Designing a nanobody against an OmpH family protein

The target was an OmpH family outer membrane protein from Bacteroidota.

Target sequence: MKKLLKVALVALCFLSVGNFAKAQSKIGYINFDGLIGQMPEAKTVKSQLDIYSKQFTDQLAAMQTELQNKGQEFQKTQASMTDAVRSAKQAELQDIQKRMQDYNTNAQQKFEEKSNELIKPLSDKAHTAVEAVAKEKGYTYVVNSAQTQFIVAPVTDDLMEAVKAKLGIK

Starting nanobody sequence: QVKLEESGGGLVQAGGSLRLSCAASGSTFLIDNTGWFRQAPGKEREFVADIDRLFGTTYYADSVKGRFTIYRDNYKNTVYLQMNSLKPEDTAVYYCNAYISALDEDYWGQGTQVTVSS

Modelled complex:
Amino acid sequence: MKKLLKVALVALCFLSVGNFAKAQSKIGYINFDGLIGQMPEAKTVKSQLDIYSKQFTDQLAAMQTELQNKGQEFQKTQASMTDAVRSAKQAELQDIQKRMQDYNTNAQQKFEEKSNELIKPLSDKAHTAVEAVAKEKGYTYVVNSAQTQFIVAPVTDDLMEAVKAKLGIK
Amino acid sequence: QVKLEESGGGLVQAGGSLRLSCAASGSTFLIDNTGWFRQAPGKEREFVADIDRLFGTTYYADSVKGRFTIYRDNYKNTVYLQMNSLKPEDTAVYYCNAYISALDEDYWGQGTQVTVSS
């Protein structure tokens, strides 16, 4: 009676250990941004962002042309200026540069916000596909290789082709 | 304007590795693509690799596929070229390039020398 209980208890411990024995992590990787860029919807998102960003790129290009023109004129005429006029023209050039830097920062922020809005449906779909492939192939973690350069990464752990197949991308 | 500063060049033995960096400053929102070209003595400048701003799509010259990897850090406005399994024929001055479609202009860094000894 006591020997049978000991054997049953040891058998239960082995079954419990087996049920918990997935201790090793398996790490996959994928260029997630590259995956999104290959989705059919990415062409529409790019077109919408090109239209949205044109207001910013046109204005920055105009400001860059203004700065270039005024800078060239300053170089031609600075030797004939009084000190007061020269200082005022230098301040004008610095002000244009400052306004361009501020506008560039604002444009980057607004573009990022709009990009995140338009990409989110694609990103969610891609994320779901990566999760499904990771589960099917036993990967615990998947790293976005667009943001990380691996020193060593086995080619067999690149999930790109499997995830593209899951999404029906050729 | 856009300014590009390369770093990471040097002397390395064949089979070795180097990582080049290209830091962009100025009106960086205008940049559509950043990439790398190289020029060996007495030869024309040739394309090496490129990455686009929006989706990070990468393009490689056939001669470097599988050995070189281009990638970016958007937070630092920096593009990297990881060069592995280097060969003596990879010896060249490597130039960072930024293309701005709104101006139809290319901007270039000053170049960084990569020398691969046999």

The site lay mainly along helices and mixed hydrophobic patches with polar and charged residues. At the start, the binder's CDR1 loop set F29 against target F56, T57, L60, A107, Q108 and F111. CDR2 placed F55 against target I36, G37, A42 and I119, while CDR3 reached target A61 and Q64. Numbering is sequential along each chain and follows no antibody scheme. The structures and outcomes described here were all computed, and none was measured.

Candidate 1 made the change D32N in CDR1, where the aspartate had no stable contact with the target. It ranked far higher than the starting nanobody and became the best design so far. N32 donated a hydrogen bond to target D50. Nearby, binder S27 replaced the backbone of binder T28 as a hydrogen-bond partner of target N104, and binder F29 left target L60. Asparagine is about the size of aspartate but neutral, so the change probably turned a repulsion between acids into a useful polar contact.

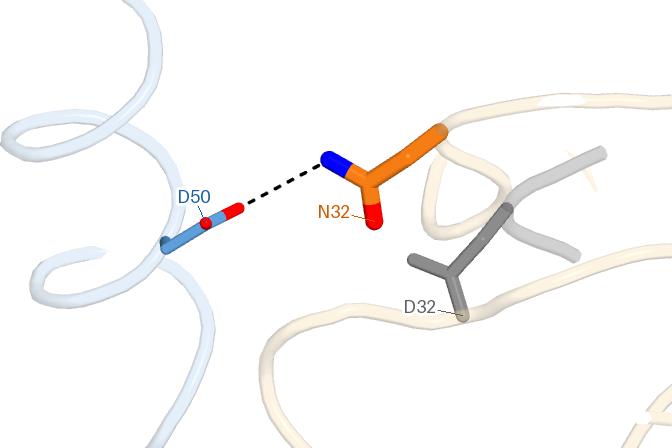
The D32N change beside target D50, with the old side chain in gray, the new one in orange and the target in blue. Each close-up shows one of several predicted models, with close polar atoms joined by dashes; some don't hold up in repeat predictions, and the text doesn't count them.

Candidate 2 combined S27D in CDR1 with A102D in CDR3. S27 had been hydrogen-bonded to target N104, and A102 had grazed target D50, S53, K54 and T57. Predicted binding was sharply reduced, and the pair was dropped. The binder could not be placed reliably, so there were no new contacts to inspect. An aspartate near target D50 may have been repelled, although the loss of the serine could also have mattered.

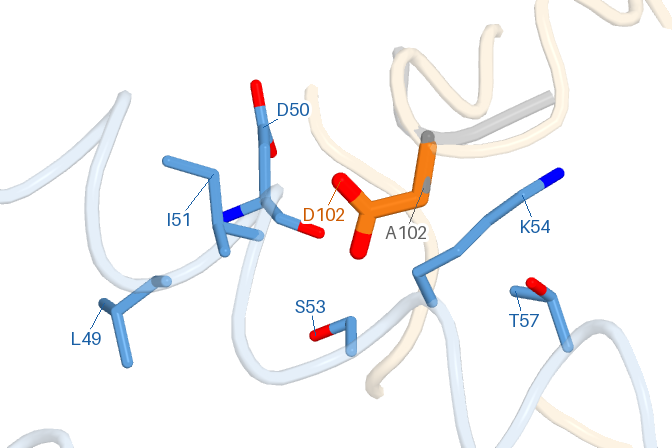
A102D, with the variant laid onto the earlier pose, beside target L49, D50, I51, S53, K54 and T57.

Candidate 3 paired S27Y with F55N. The serine had bonded to target N104, while the CDR2 phenylalanine had lain against target I36, G37, A42, K46 and I119. This design was expected to be a much weaker binder and was set aside. No dependable pose emerged. A small amide seemed a poor substitute for a ring on that largely nonpolar patch, and tyrosine may have been too bulky, but the effects could not be separated.

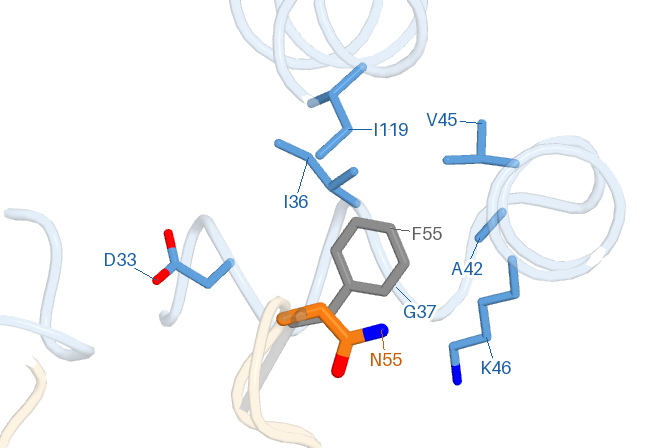
F55N, superposed on the earlier pose, among target residues including I36, G37, A42, K46 and I119.

Candidate 4 introduced F55M and A102M, replacing the ring on the target's I36 and I119 patch and the alanine lying close to target S53 and T57. It ranked far lower, and neither change was kept. Its position on the target was uncertain. Methionine preserves hydrophobicity, but it may have lacked the flat shape needed at binder position 55, or been too long for position 102.

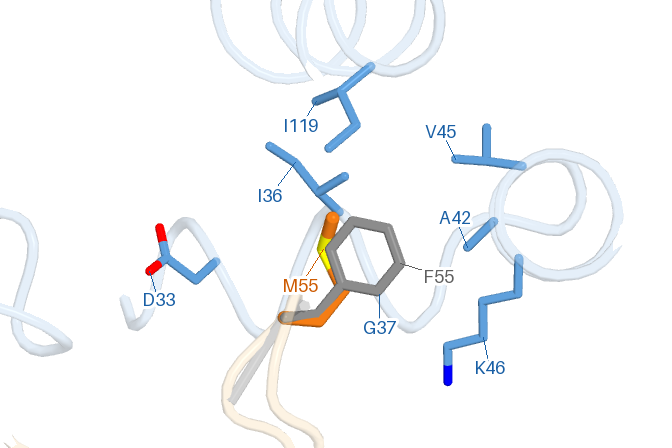
F55M, superposed on the earlier pose, with target D33, I36, G37, A42, V45, K46 and I119.

Candidate 5 carried L103P alone, at a CDR3 leucine that had rested on target T57. Predicted binding was essentially unchanged, and the leucine stayed. Proline made contact with the same threonine, and the backbone of binder A102 gained a hydrogen bond to it. The contact apparently did not require a full leucine side chain, though the added bond brought no clear benefit.

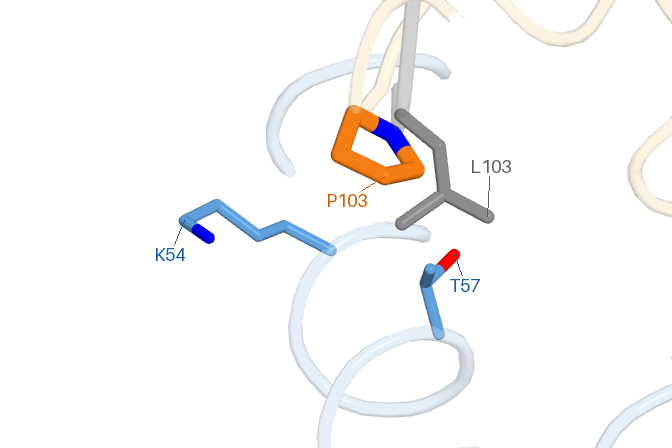
L103P next to target K54 and T57.

Candidate 6 altered CDR1 with S27G and F29L. S27 had bonded to target N104, and F29 had nestled against target A107, Q108 and F111. The combination was computed to be strongly unfavorable and was discarded. The binder shifted, leaving G27 only brushing the target and L29 against target F56, L60, A107 and F111. Binder G26, T28 and L29 now bonded to target N104, but binder N32 lost target D50, binder D52 lost its salt bridge to target K46, and binder L54 left target I119. The local gains probably did not repay those losses.

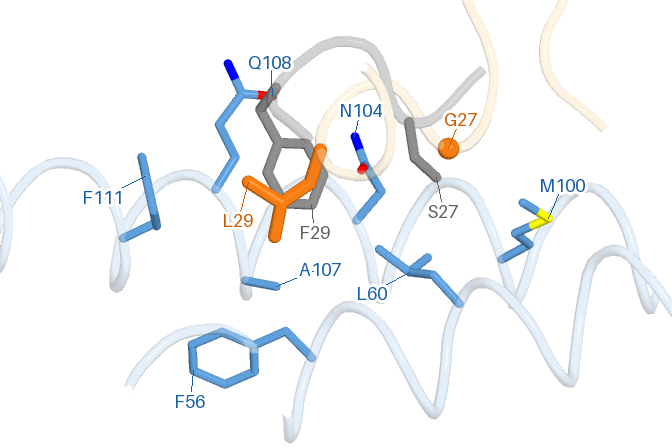
F29L and S27G with target F56, L60, M100, N104, A107, Q108 and F111.

Candidate 7 brought together T57L in CDR2 and A102S in CDR3. The binder's T57 had made no lasting contact, and A102 had only skimmed target D50, S53, K54 and T57. Predicted binding improved, making this the best design so far. L57 lay against target G34, G37 and Q38, and binder F55 formed a backbone-to-backbone hydrogen bond with target G34, although binder R72 lost its salt bridge to target D33. S102 touched as lightly as the alanine had. Glycines leave a helix surface open for a larger side chain to cover, which plausibly suited leucine, but neither change was tested alone.

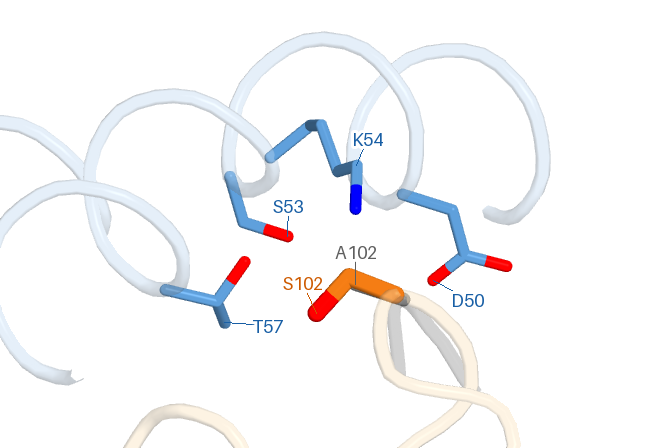
A102S beside target D50, S53, K54 and T57.

Candidate 8 changed CDR3 with S101K and L103A. S101 had been hydrogen-bonded to target D50, and L103 had leaned on target T57. By the model, this design was more likely to bind, and both changes were carried forward. K101 lay against target D50, and A103 kept the contact with target T57. Binder S102 now pressed on target S53 and bonded through its backbone to target T57. The salt bridge from binder R72 to target D33 returned, while binder L57 lost target Q38. A positive charge near target D50 may have helped even without a salt bridge, and the smaller alanine may have let the loop settle.

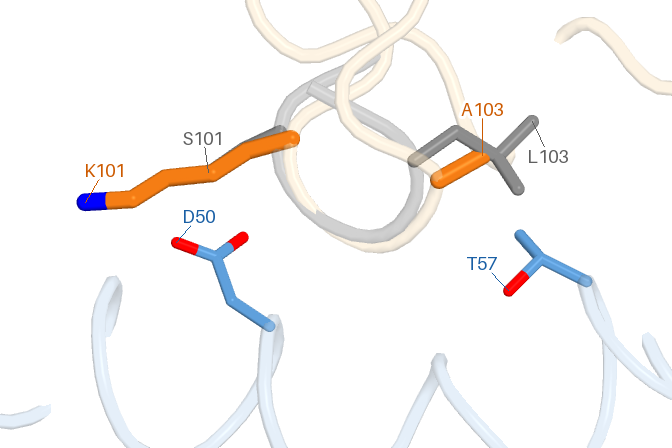
S101K and L103A with target D50 and T57.

Candidate 9 made F29L on its own, removing the ring that had met target A107, Q108 and F111. It ranked far below the best design so far, so phenylalanine was retained. The prediction gave no trustworthy placement. Leucine was therefore damaging even with binder S27 intact, perhaps because it could not reproduce the broad aromatic surface presented to target F111.

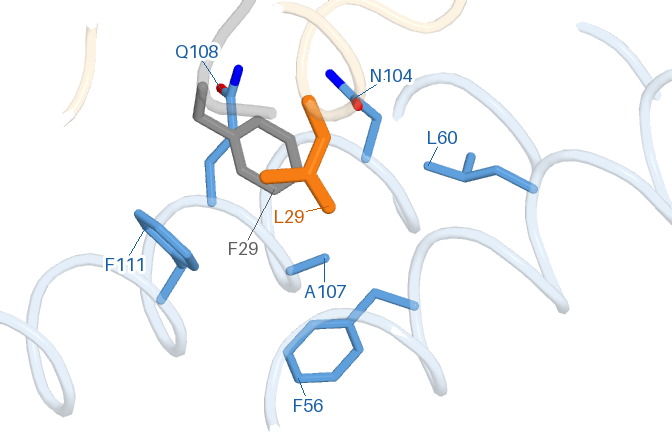
F29L among target F56, L60, N104, A107, Q108 and F111.

Candidate 10 restored the starting residues with S102A and A103L. S102 had contacted target S53 and bonded through its backbone to target T57, which A103 also touched. Predicted binding was reduced, and the reversal was not adopted. A102 made only glancing contacts and lacked the hydrogen bond, while L103 still reached target T57. Since binder L57 and K101 remained, the serine and alanine pair seemed to contribute in its own right, possibly by seating CDR3 more snugly.

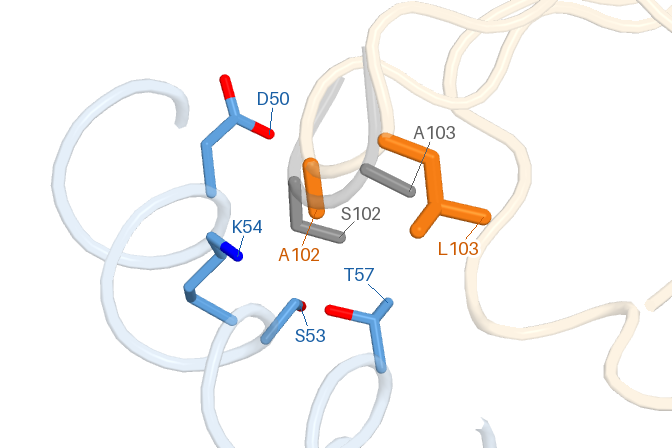
S102A and A103L beside target D50, S53, K54 and T57.

Candidate 11 joined S27T to S102P. S27 had bonded to target N104, and S102 had engaged target S53 and T57. The result was expected to be a far weaker binder and was left behind. In a shifted pose, T27 merely grazed target L60, M100 and N104, and P102 touched target T57 without the hydrogen bond. Binder N32, D52 and L54 lost their respective contacts with target D50, K46 and I119. Either threonine's extra methyl group or proline's constrained backbone could have displaced the loops.

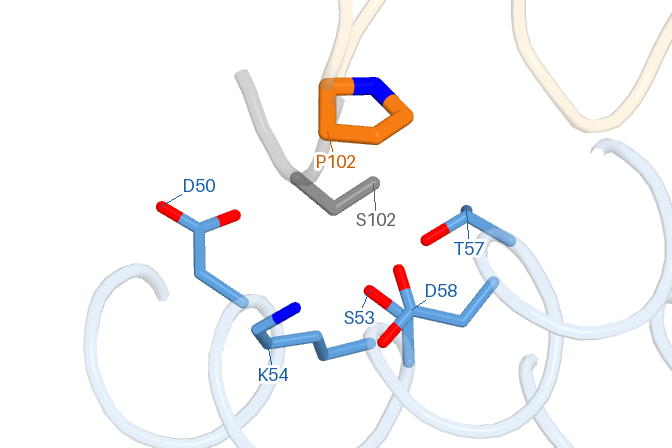
S102P with target D50, S53, K54, T57 and D58.

Candidate 12 placed L30W in CDR1, where the leucine had contacted target T57. It ranked lower and was not kept. Tryptophan spread across target S53, F56, T57, L60, A107, Q108 and F111 and bonded to target N104, while binder K101 gained a salt bridge to target D50. However, binder S27 lost target N104, binder F29 lost target A107, and binder L54 lost target I119. The large ring seems to have won its contacts at the expense of its neighbors' fit.

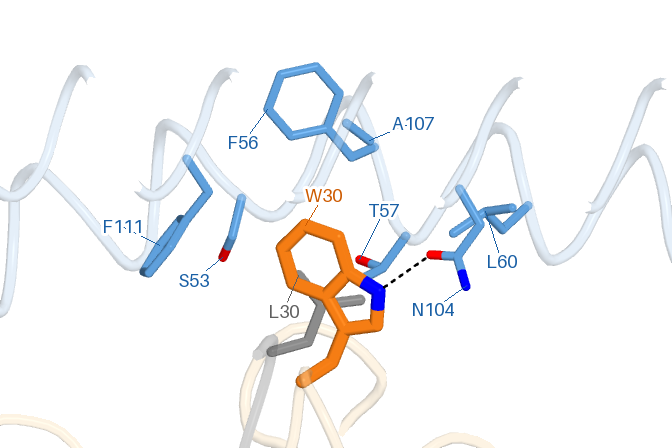
L30W among target S53, F56, T57, L60, N104, A107 and F111.

Candidate 13 reversed a CDR3 charge with E105R, at a glutamate with no persistent target contact. The ranking stayed about level, and the glutamate remained. Arginine found no steady partner either, so this position probably lay too far from the target for its charge to matter.

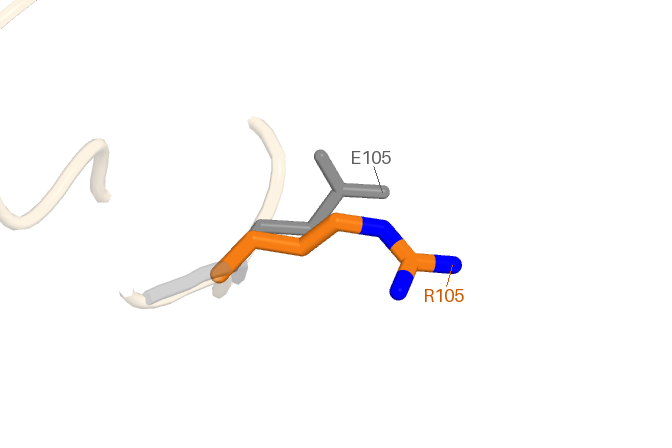
E105R, with no target residue near enough to be drawn.

Candidate 14 made the single change F29M, again replacing the ring against target A107, Q108 and F111. This was computed to be highly unfavorable and was rejected. Methionine kept those partners and added target L60, but the binder moved. Target N104 bonded to binder G26, T28 and M29 instead of S27, and the links from binder N32 to target D50 and binder D52 to target K46 disappeared. The rigid ring may have helped hold CDR1 in a position compatible with those polar contacts.

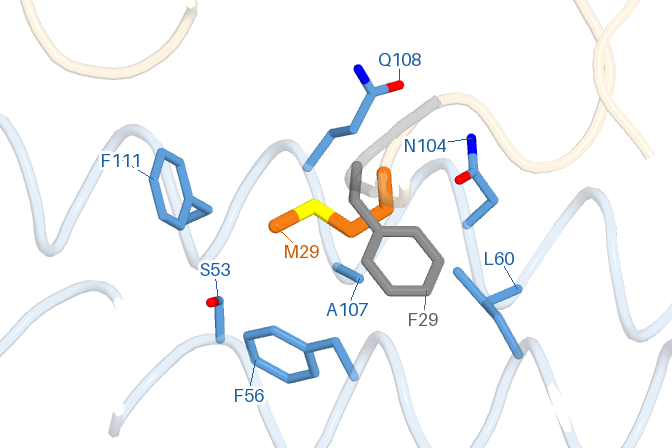
F29M, with the old binder laid onto the new pose, near target residues including L60, N104, A107, Q108 and F111.

Candidate 15 combined F29M with I100L in CDR3. F29 had sat against target A107, Q108 and F111, while I100 had only brushed target T57. The model made this design much less likely to bind, and neither change was retained. L100 had no stable contact, and M29 touched target F56 and L60 as well as the ring's former partners. The pose shifted again, with the same rearrangement around target N104 and the loss of the bond from binder N32 to target D50. Given candidate 14, methionine was probably the main cause.

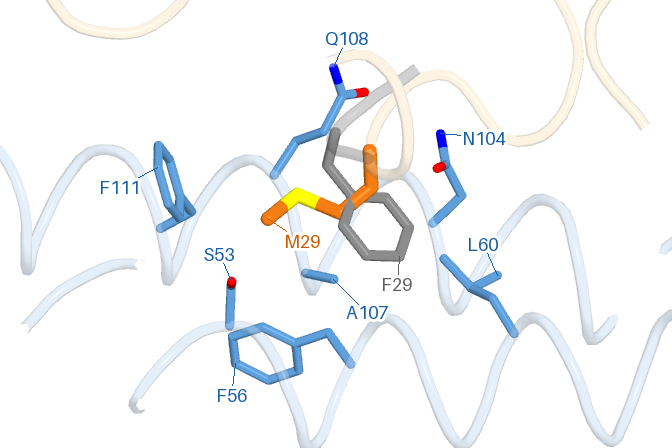
F29M, with the old binder superposed on the new pose, beside target residues including F56, L60, N104, A107 and F111.

The best design overall was candidate 8, which carried D32N, T57L, S101K, A102S and L103A. It ranked far higher than the starting nanobody, and its interface was predicted with confidence.

Final nanobody sequence: QVKLEESGGGLVQAGGSLRLSCAASGSTFLINNTGWFRQAPGKEREFVADIDRLFGLTYYADSVKGRFTIYRDNYKNTVYLQMNSLKPEDTAVYYCNAYIKSADEDYWGQGTQVTVSS

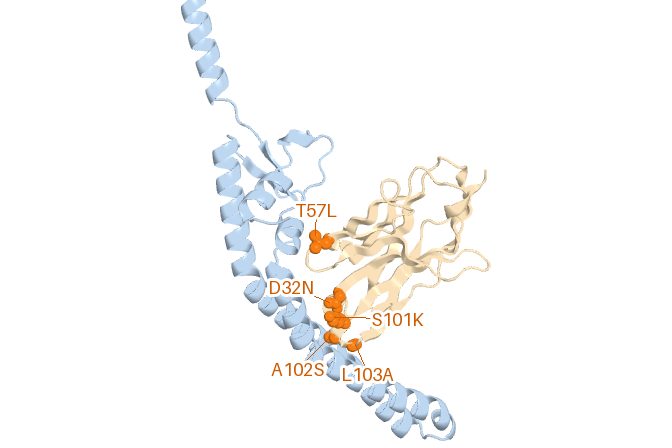
The whole final complex, with the target in pale blue, the binder in pale orange and the side chains that differ from the start as orange spheres.

The predictions favored a binder with aromatic anchors flanking a set of polar contacts. Binder position 29 needed phenylalanine against target A107, Q108 and F111, where neither leucine nor methionine could stand in. Binder F55 covered the patch around target I36 and I119, although its replacements came only in pairs. Between the anchors, neutral N32 facing target D50 gave the clearest single gain, and binder D52 paired with target K46. The favored combinations also put binder L57 over target G34 and G37, and K101 followed by small residues at 102 and 103 along the target helix from D50 to T57, though 103 also tolerated proline. The predictions argued against acids near target D50, tryptophan at binder position 30 and, less certainly, any replacement of binder S27, which was never changed alone. Extra CDR1 contacts did not pay when they displaced the existing ones.